# Designing a minibinder against hemerythrin, one swap at a time

The starting design is a 64-residue minibinder with two helices, and the model cannot place it confidently on its target, a hemerythrin from Rhodospirillaceae.

Target sequence: MALIEWKDRMSVGVEALDQDHRRLIDLLNQMHALVRGEACDSTPIDIVRDLIRYTEYHFECEERLMRLGRYPAYEEHVSIHRDIRRRMISFEQKFLEDPAEVHLLPLYDFLADWLMRHILREDQKYRPYLTRDGEAMPNDAA

Starting design: MSKSEKKKLREKYIEYLKGEAGKTYKEAKKAQKSGDKSKAARLYKRFFRSVEKRMNSIYILELQ

Modelled complex:
Amino acid sequence: MALIEWKDRMSVGVEALDQDHRRLIDLLNQMHALVRGEACDSTPIDIVRDLIRYTEYHFECEERLMRLGRYPAYEEHVSIHRDIRRRMISFEQKFLEDPAEVHLLPLYDFLADWLMRHILREDQKYRPYLTRDGEAMPNDAA
Amino acid sequence: MSKSEKKKLREKYIEYLKGEAGKTYKEAKKAQKSGDKSKAARLYKRFFRSVEKRMNSIYILELQ
């Protein structure tokens, strides 16, 4: 049973970004299956490291598209990405230093919650600027 | 915007660890280290239920 099922309302209107989001969701579902005792070729730390690497790849693509689309809140969105990057880097450093002291499962739960809220809230805000359906942007005070 | 909405992600993670899910995980890990396998199993089940409840809450609040 998947922890997160893709719903059409999760779409941000950009196929490449939707594919990235689906991949991140798949990694979270793999972790969920693994910790429930289902067979998996990966360890929990392998999945977390894959999440870290793929999140960085995804952020680079997303930030590039936000810049090209002239998303007015670009800097705020990048700041949100920067916060999660710092957390992931700190986690990886602590794991390399002392793997026994890493709280892997709470980190996974926290990242899953963060990702879902980020896609459903923050990523929806850039949708009009990346899809541009033919009209000039309205005057936006935000 | 409240100051809690502007907190760094590190501070939010620390707060998560102090909450019920984080406490349940720490008790499970402690029971596991002390060799109490049945207590550890019960507490890990409780932790995973909290993960599923949190995700279901997101579906209710954000997708409805």

Every structure and outcome here is computed, with nothing measured in a lab. Each round makes one swap in the binder and compares the variant with the running best, initially the starting design.

## Round 1: E11->K

Could E11->K weaken the interaction with the target?

Prediction: Yes, it likely does. The swap turns a negative charge on helix 1 positive. Neither version has a reliable placement, so no contact explains the decline.

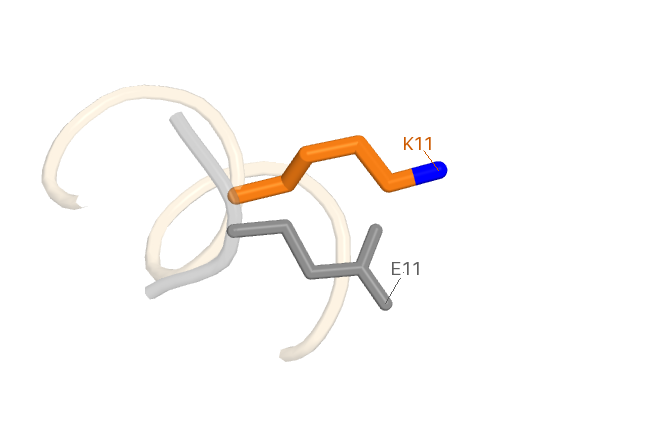
E11->K, with the old binder laid onto the new pose, the old side chain gray and the new one orange; target residues, blue in close-ups, are too distant to appear. The close-ups each come from a single predicted structure, whose polar contacts are dashed; the text follows the consensus of the predictions, so the two can differ.

## Round 2: K29->V

Does the K29->V variant bind more tightly or more loosely than the running best?

Prediction: More loosely. A long, charged side chain on helix 1 becomes short and nonpolar. The pose remains uncertain, as does the cause.

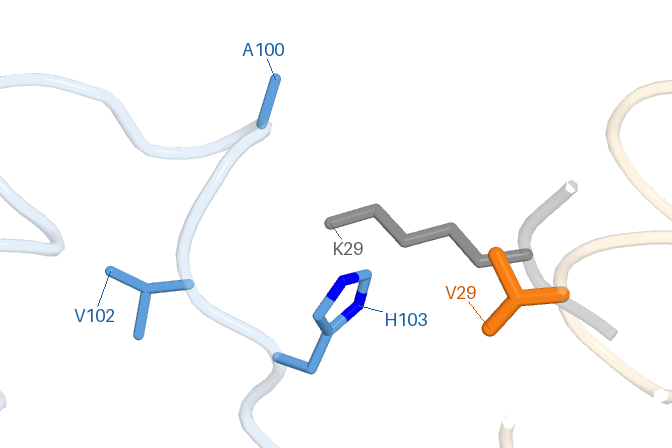
K29->V, with target residues A100, V102 and H103.

## Round 3: E62->I

True or false: E62->I would boost affinity for the target.

Prediction: False; affinity stays about level, so E62 is kept. With the binder still unplaced, trading an acid for a hydrocarbon near the end of helix 2 reveals little about this position.

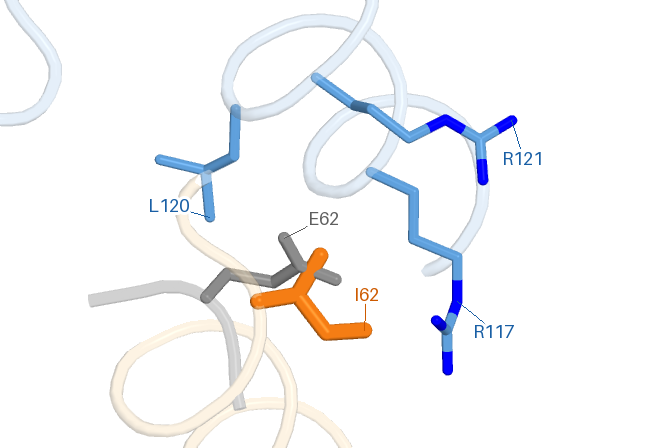
E62->I, with target residues R117, L120 and R121.

## Round 4: V51->F

Does V51->F enhance binding?

Prediction: No, it reduces binding. A bulky ring replaces a compact side chain on helix 2. Crowding is conceivable, but there is no dependable pose to check.

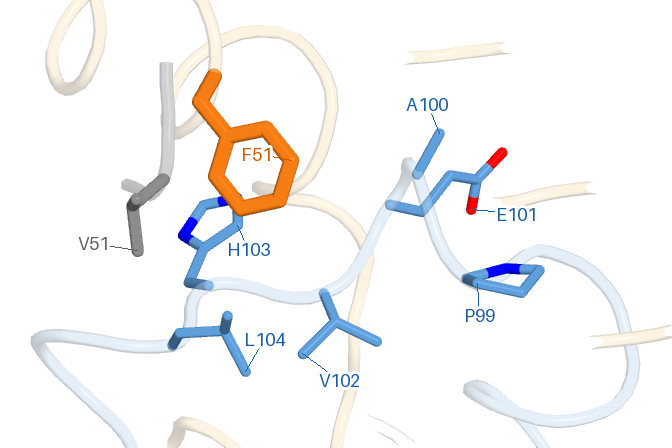
V51->F, with the old binder laid onto the new pose and target residues P99 through L104.

## Round 5: E52->K

Does E52->K improve recognition of the target?

Prediction: No, recognition worsens. This charge reversal on helix 2 makes an already basic binder more positive, as in round 1. That may matter, though neither pose is firm enough to tell.

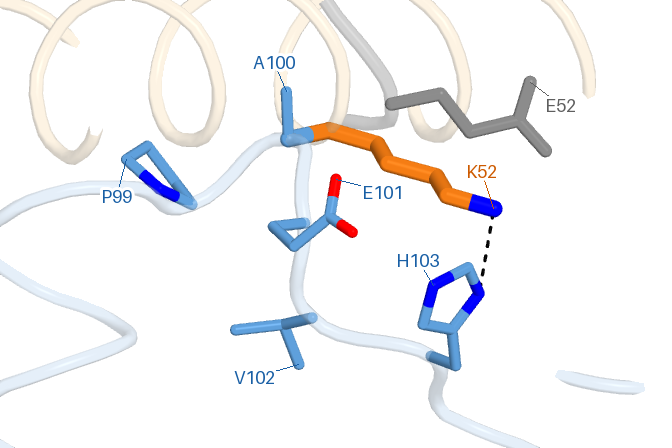
E52->K, with the old binder laid onto the new pose and target residues P99 through H103.

## Round 6: Y25->L

What does Y25->L do to affinity?

Prediction: It lowers it. Helix 1 gives up an aromatic ring and its hydroxyl, but the binder's placement is still too uncertain to identify a lost contact.

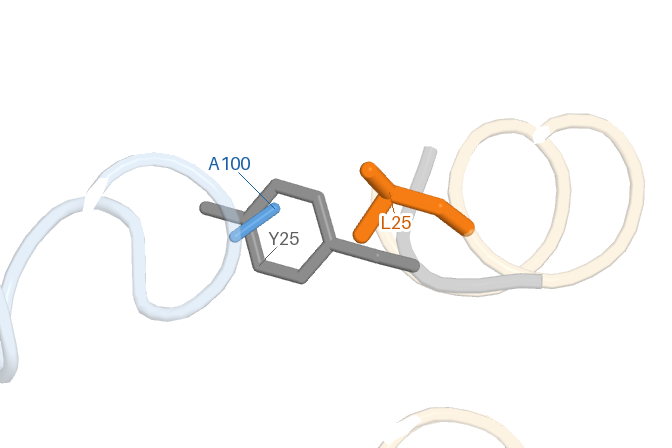
Y25->L, with the old binder laid onto the new pose and target residue A100.

## Round 7: S57->A

Could S57->A weaken the interaction?

Prediction: Unlikely; it should strengthen it, and this variant becomes the running best. The binder now settles into a defined pose, although A57 makes no consistent contact with the target. Alanine favors helices more than serine does, so the swap may help indirectly by steadying helix 2.

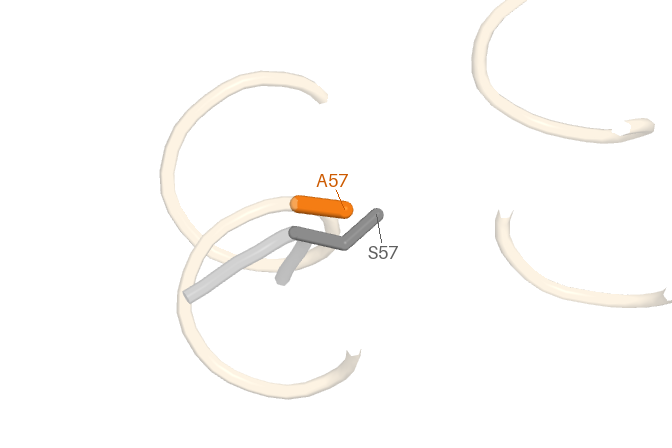
S57->A, with no target residue near enough to be drawn.

## Round 8: R54->N

Is binding tighter or looser with R54->N?

Prediction: Looser. R54, on helix 2, forms salt bridges with target D109 and D113 and a hydrogen bond to the D109 backbone. The shorter, neutral asparagine only grazes D113.

Binder Y44 and F48 also lose packing on target V102 and R36, respectively, while binder K18 gains packing on D113 and E52 a hydrogen bond to target H32. The acidic patch appears to need arginine's reach and charge.

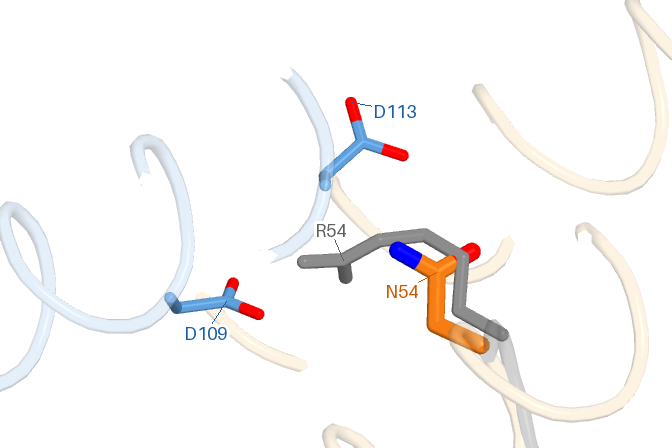
R54->N, with target residues D109 and D113.

## Round 9: F47->I

True or false: F47->I would raise affinity.

Prediction: False; affinity goes down. F47, on helix 2, rests against target L105, Y108 and D109. With isoleucine, the model can no longer place the binder confidently. Both side chains are hydrophobic, which suggests that the ring's broad, flat shape matters.

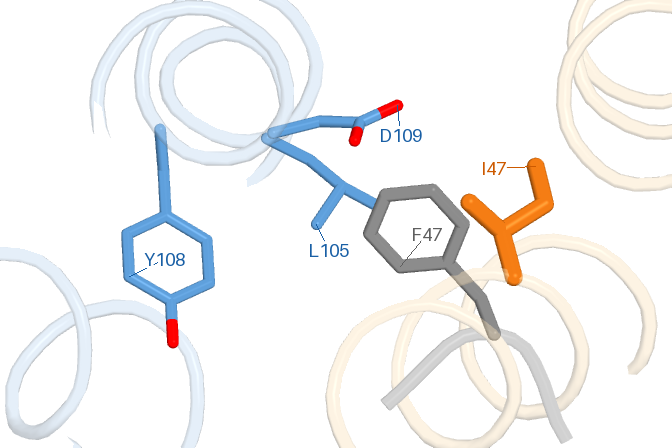
F47->I, with target residues L105, Y108 and D109.

## Round 10: I58->N

Does the I58->N variant enhance binding?

Prediction: No, it reduces binding. I58, on helix 2, packs against target D113 and R117, whereas asparagine only brushes these and A112. Binder E11 loses its salt bridge to R117, and R54 loses its D113 bridge and its hydrogen bond to the D109 backbone. Charged residues have hydrocarbon stems, and isoleucine probably fits against them better than a small amide does.

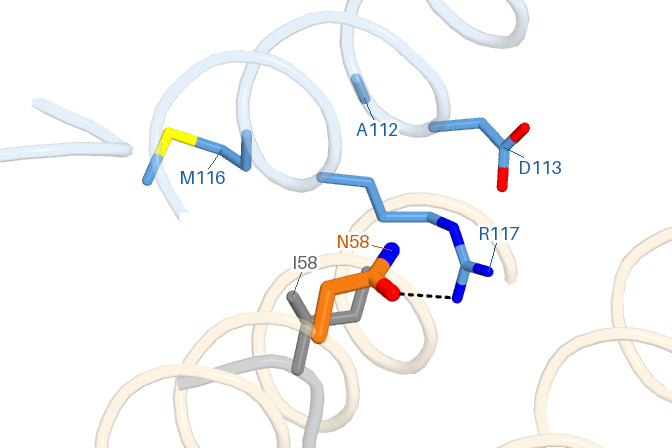
I58->N, with target residues A112, D113, M116 and R117.

## Round 11: L61->Y

Does L61->Y confer better recognition?

Prediction: No, recognition worsens. Either side chain, late in helix 2, only skims target R121, so the larger ring adds no packing. Meanwhile binder Y59 comes away from target M116, which may account for the decline.

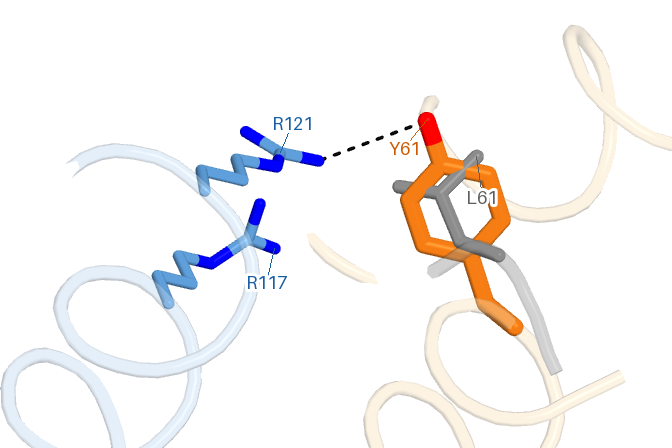
L61->Y, with target residues R117 and R121.

## Round 12: I58->Q

How does I58->Q affect affinity?

Prediction: It lowers it. Glutamine keeps the packing on target R117 but gives up D113. Binder E11 loses its salt bridges to R117 and R121, and binder K18 ends up near the similarly charged R117. Both amides tried at position 58 fare worse, pointing to a preference for a nonpolar side chain.

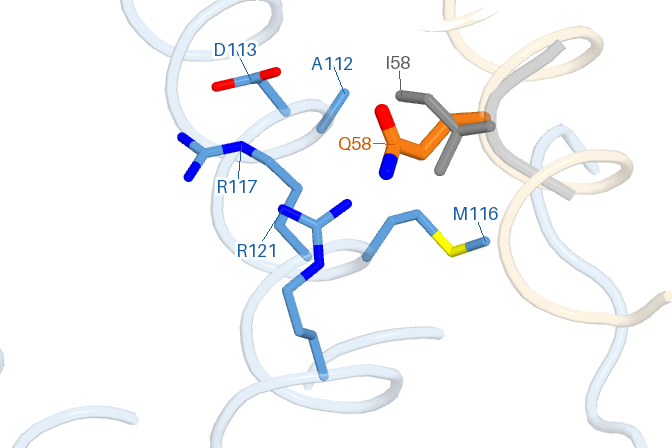
I58->Q, with target residues A112, D113, M116, R117 and R121.

## Round 13: F47->Y

Could F47->Y weaken the interaction?

Prediction: Unlikely; it should stay similar, and F47 is kept. Tyrosine hydrogen-bonds to target D109 in place of phenylalanine's packing on L105, Y108 and D109. Binder Y25 and Y44 lose contact with target P106 and V102, respectively. Gains and losses seem to cancel, and the contrast with isoleucine suggests that an aromatic ring suits this position.

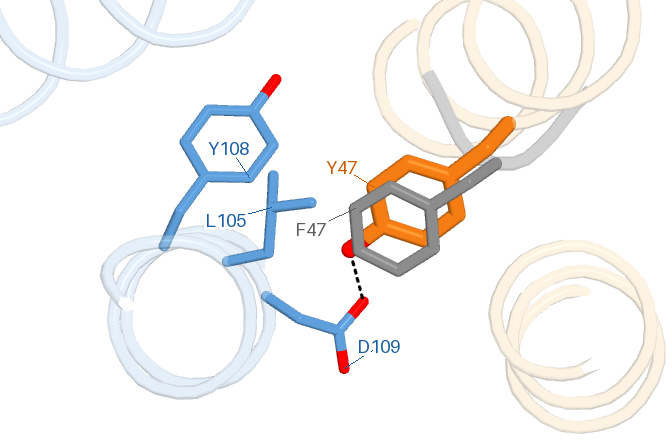
F47->Y, with target residues L105, Y108 and D109.

## Round 14: N56->D

Does the N56->D variant hold the target more tightly or more loosely?

Prediction: More tightly, making it the running best, with A57 carried along. Neither side chain at this helix 2 position touches the target consistently, so contacts do not explain the gain. The added negative charge might offset some of the binder's excess positive charge.

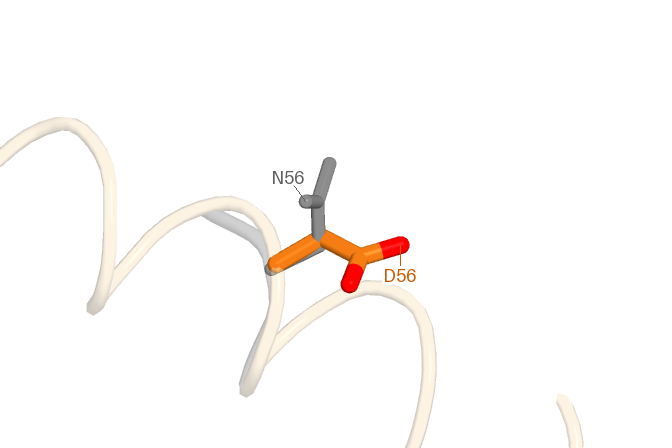
N56->D, with no target residue within drawing range.

## Round 15: A21->R

True or false: A21->R would boost affinity.

Prediction: False; affinity falls sharply. A21, on helix 1, only just reaches target D109, while arginine packs against it and forms a salt bridge. Binder F47, F48 and V51 gain packing on target P106, H32 and D109, respectively.

However, binder Y25 and Y44 both leave target L105, and binder K18 loses its salt bridge to D113. The long side chain may be shifting the whole interface, at a cost its own salt bridge cannot repay.

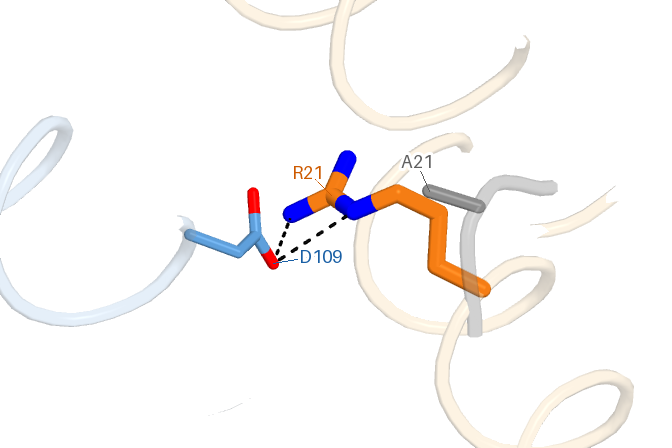
A21->R, with target residue D109.

## Round 16: V51->D

Does V51->D enhance binding?

Prediction: No, it greatly reduces binding. V51 packs on target Y108, and with aspartate the pose becomes unreliable. Burying a negative charge against that ring, near the target's acidic D109, is probably costly. Together with the less informative round 4, this favors a compact, nonpolar residue.

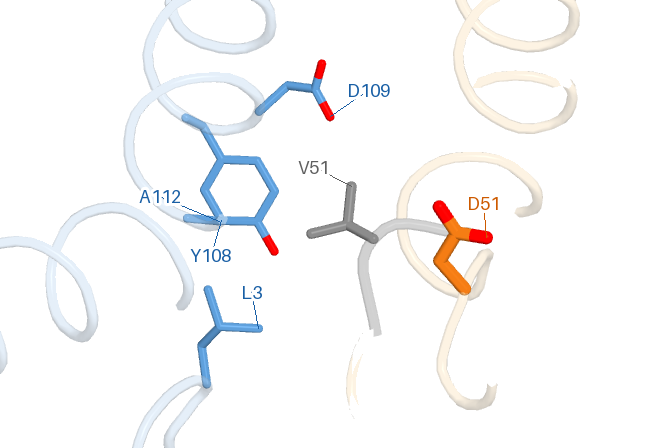
V51->D, laid onto the earlier design's pose, with target residues L3, Y108, D109 and A112.

## Round 17: Q32->V

Does Q32->V improve recognition of the target?

Prediction: Yes, by a large margin, and it joins A57 and D56 in the running best. Glutamine on helix 1 makes only glancing contact with target V102, whereas valine packs against it. Binder Y25 gains packing on V102 and a hydrogen bond to target H103, and binder K29 settles against H103.

The nonpolar match appears to secure helix 1 against this loop-adjacent end of the site. It evidently outweighs the loss of binder F47's packing on Y108 and of the salt bridges from binder K18 and E52 to target D113 and R36, respectively.

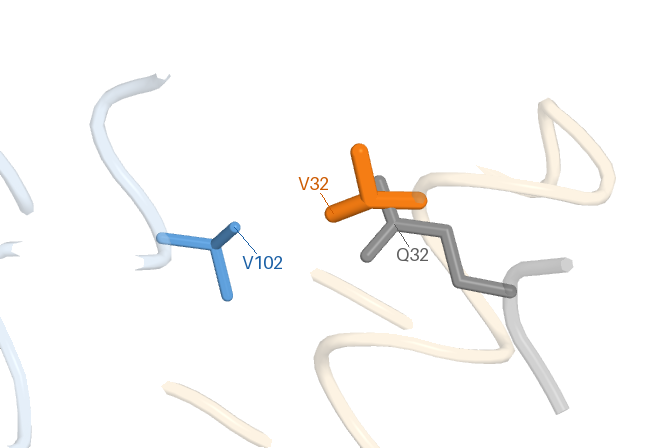
Q32->V, with target residue V102.

## Round 18: G19->S

What does G19->S do to affinity?

Prediction: It leaves it about unchanged, so G19 stays. Neither residue at this helix 1 position makes lasting contact with the target, consistent with the lack of effect.

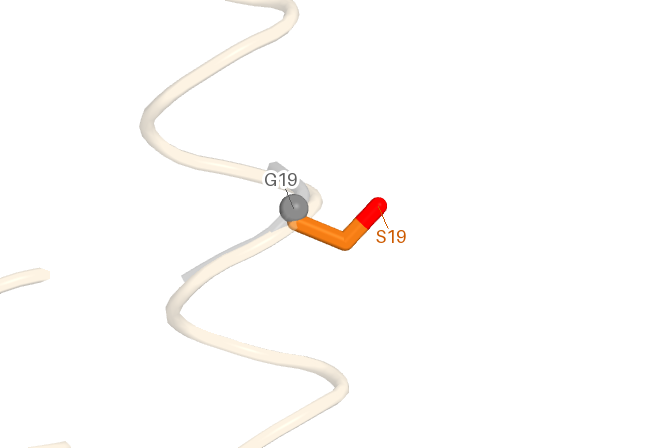
G19->S, with no target residue close enough to show.

## What this target wants from a binder

The best design overall comes from round 17 and carries Q32->V/N56->D/S57->A. It has a confidently modelled interface and is predicted to bind far better than the start.

Final design: MSKSEKKKLREKYIEYLKGEAGKTYKEAKKAVKSGDKSKAARLYKRFFRSVEKRMDAIYILELQ

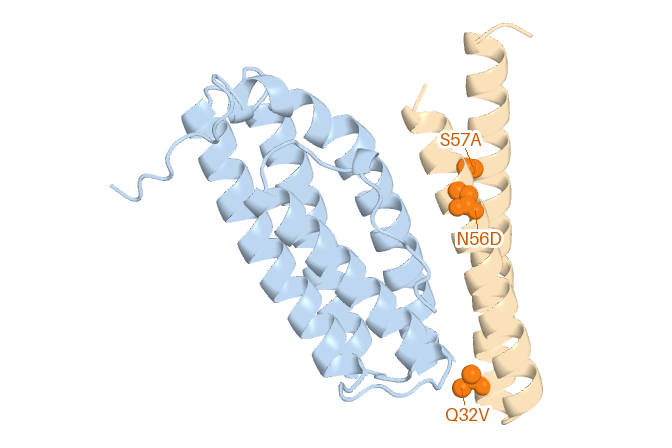
The final complex, with the target pale blue, the binder pale orange and the side chains that differ from the start as orange spheres.

The predictions favor nonpolar packing across a largely helical site. On helix 1, binder V32 meets target V102, while Y25 covers V102, L105 and P106 and hydrogen-bonds to H103. On helix 2, they favor an aromatic residue at 47 against target L105 and D109, a compact hydrophobe at 51 against Y108, and a nonpolar residue at 58 against R117. The long, positive R54 serves the target's D109 and D113.

Other modelled contacts are untested in this pose. Binder Y44 and F48 share target V35 and L105, binder M55 and Y59 share target M116, and binder E62 forms a salt bridge with target R121.

Away from the contact surface, the predictions favor A57 and D56. They argue against a short, neutral residue at 54, losing the ring at 47, a negative charge at 51, amides at 58 and tyrosine at 61. They also favor keeping position 21 small, even though arginine there offers a salt bridge.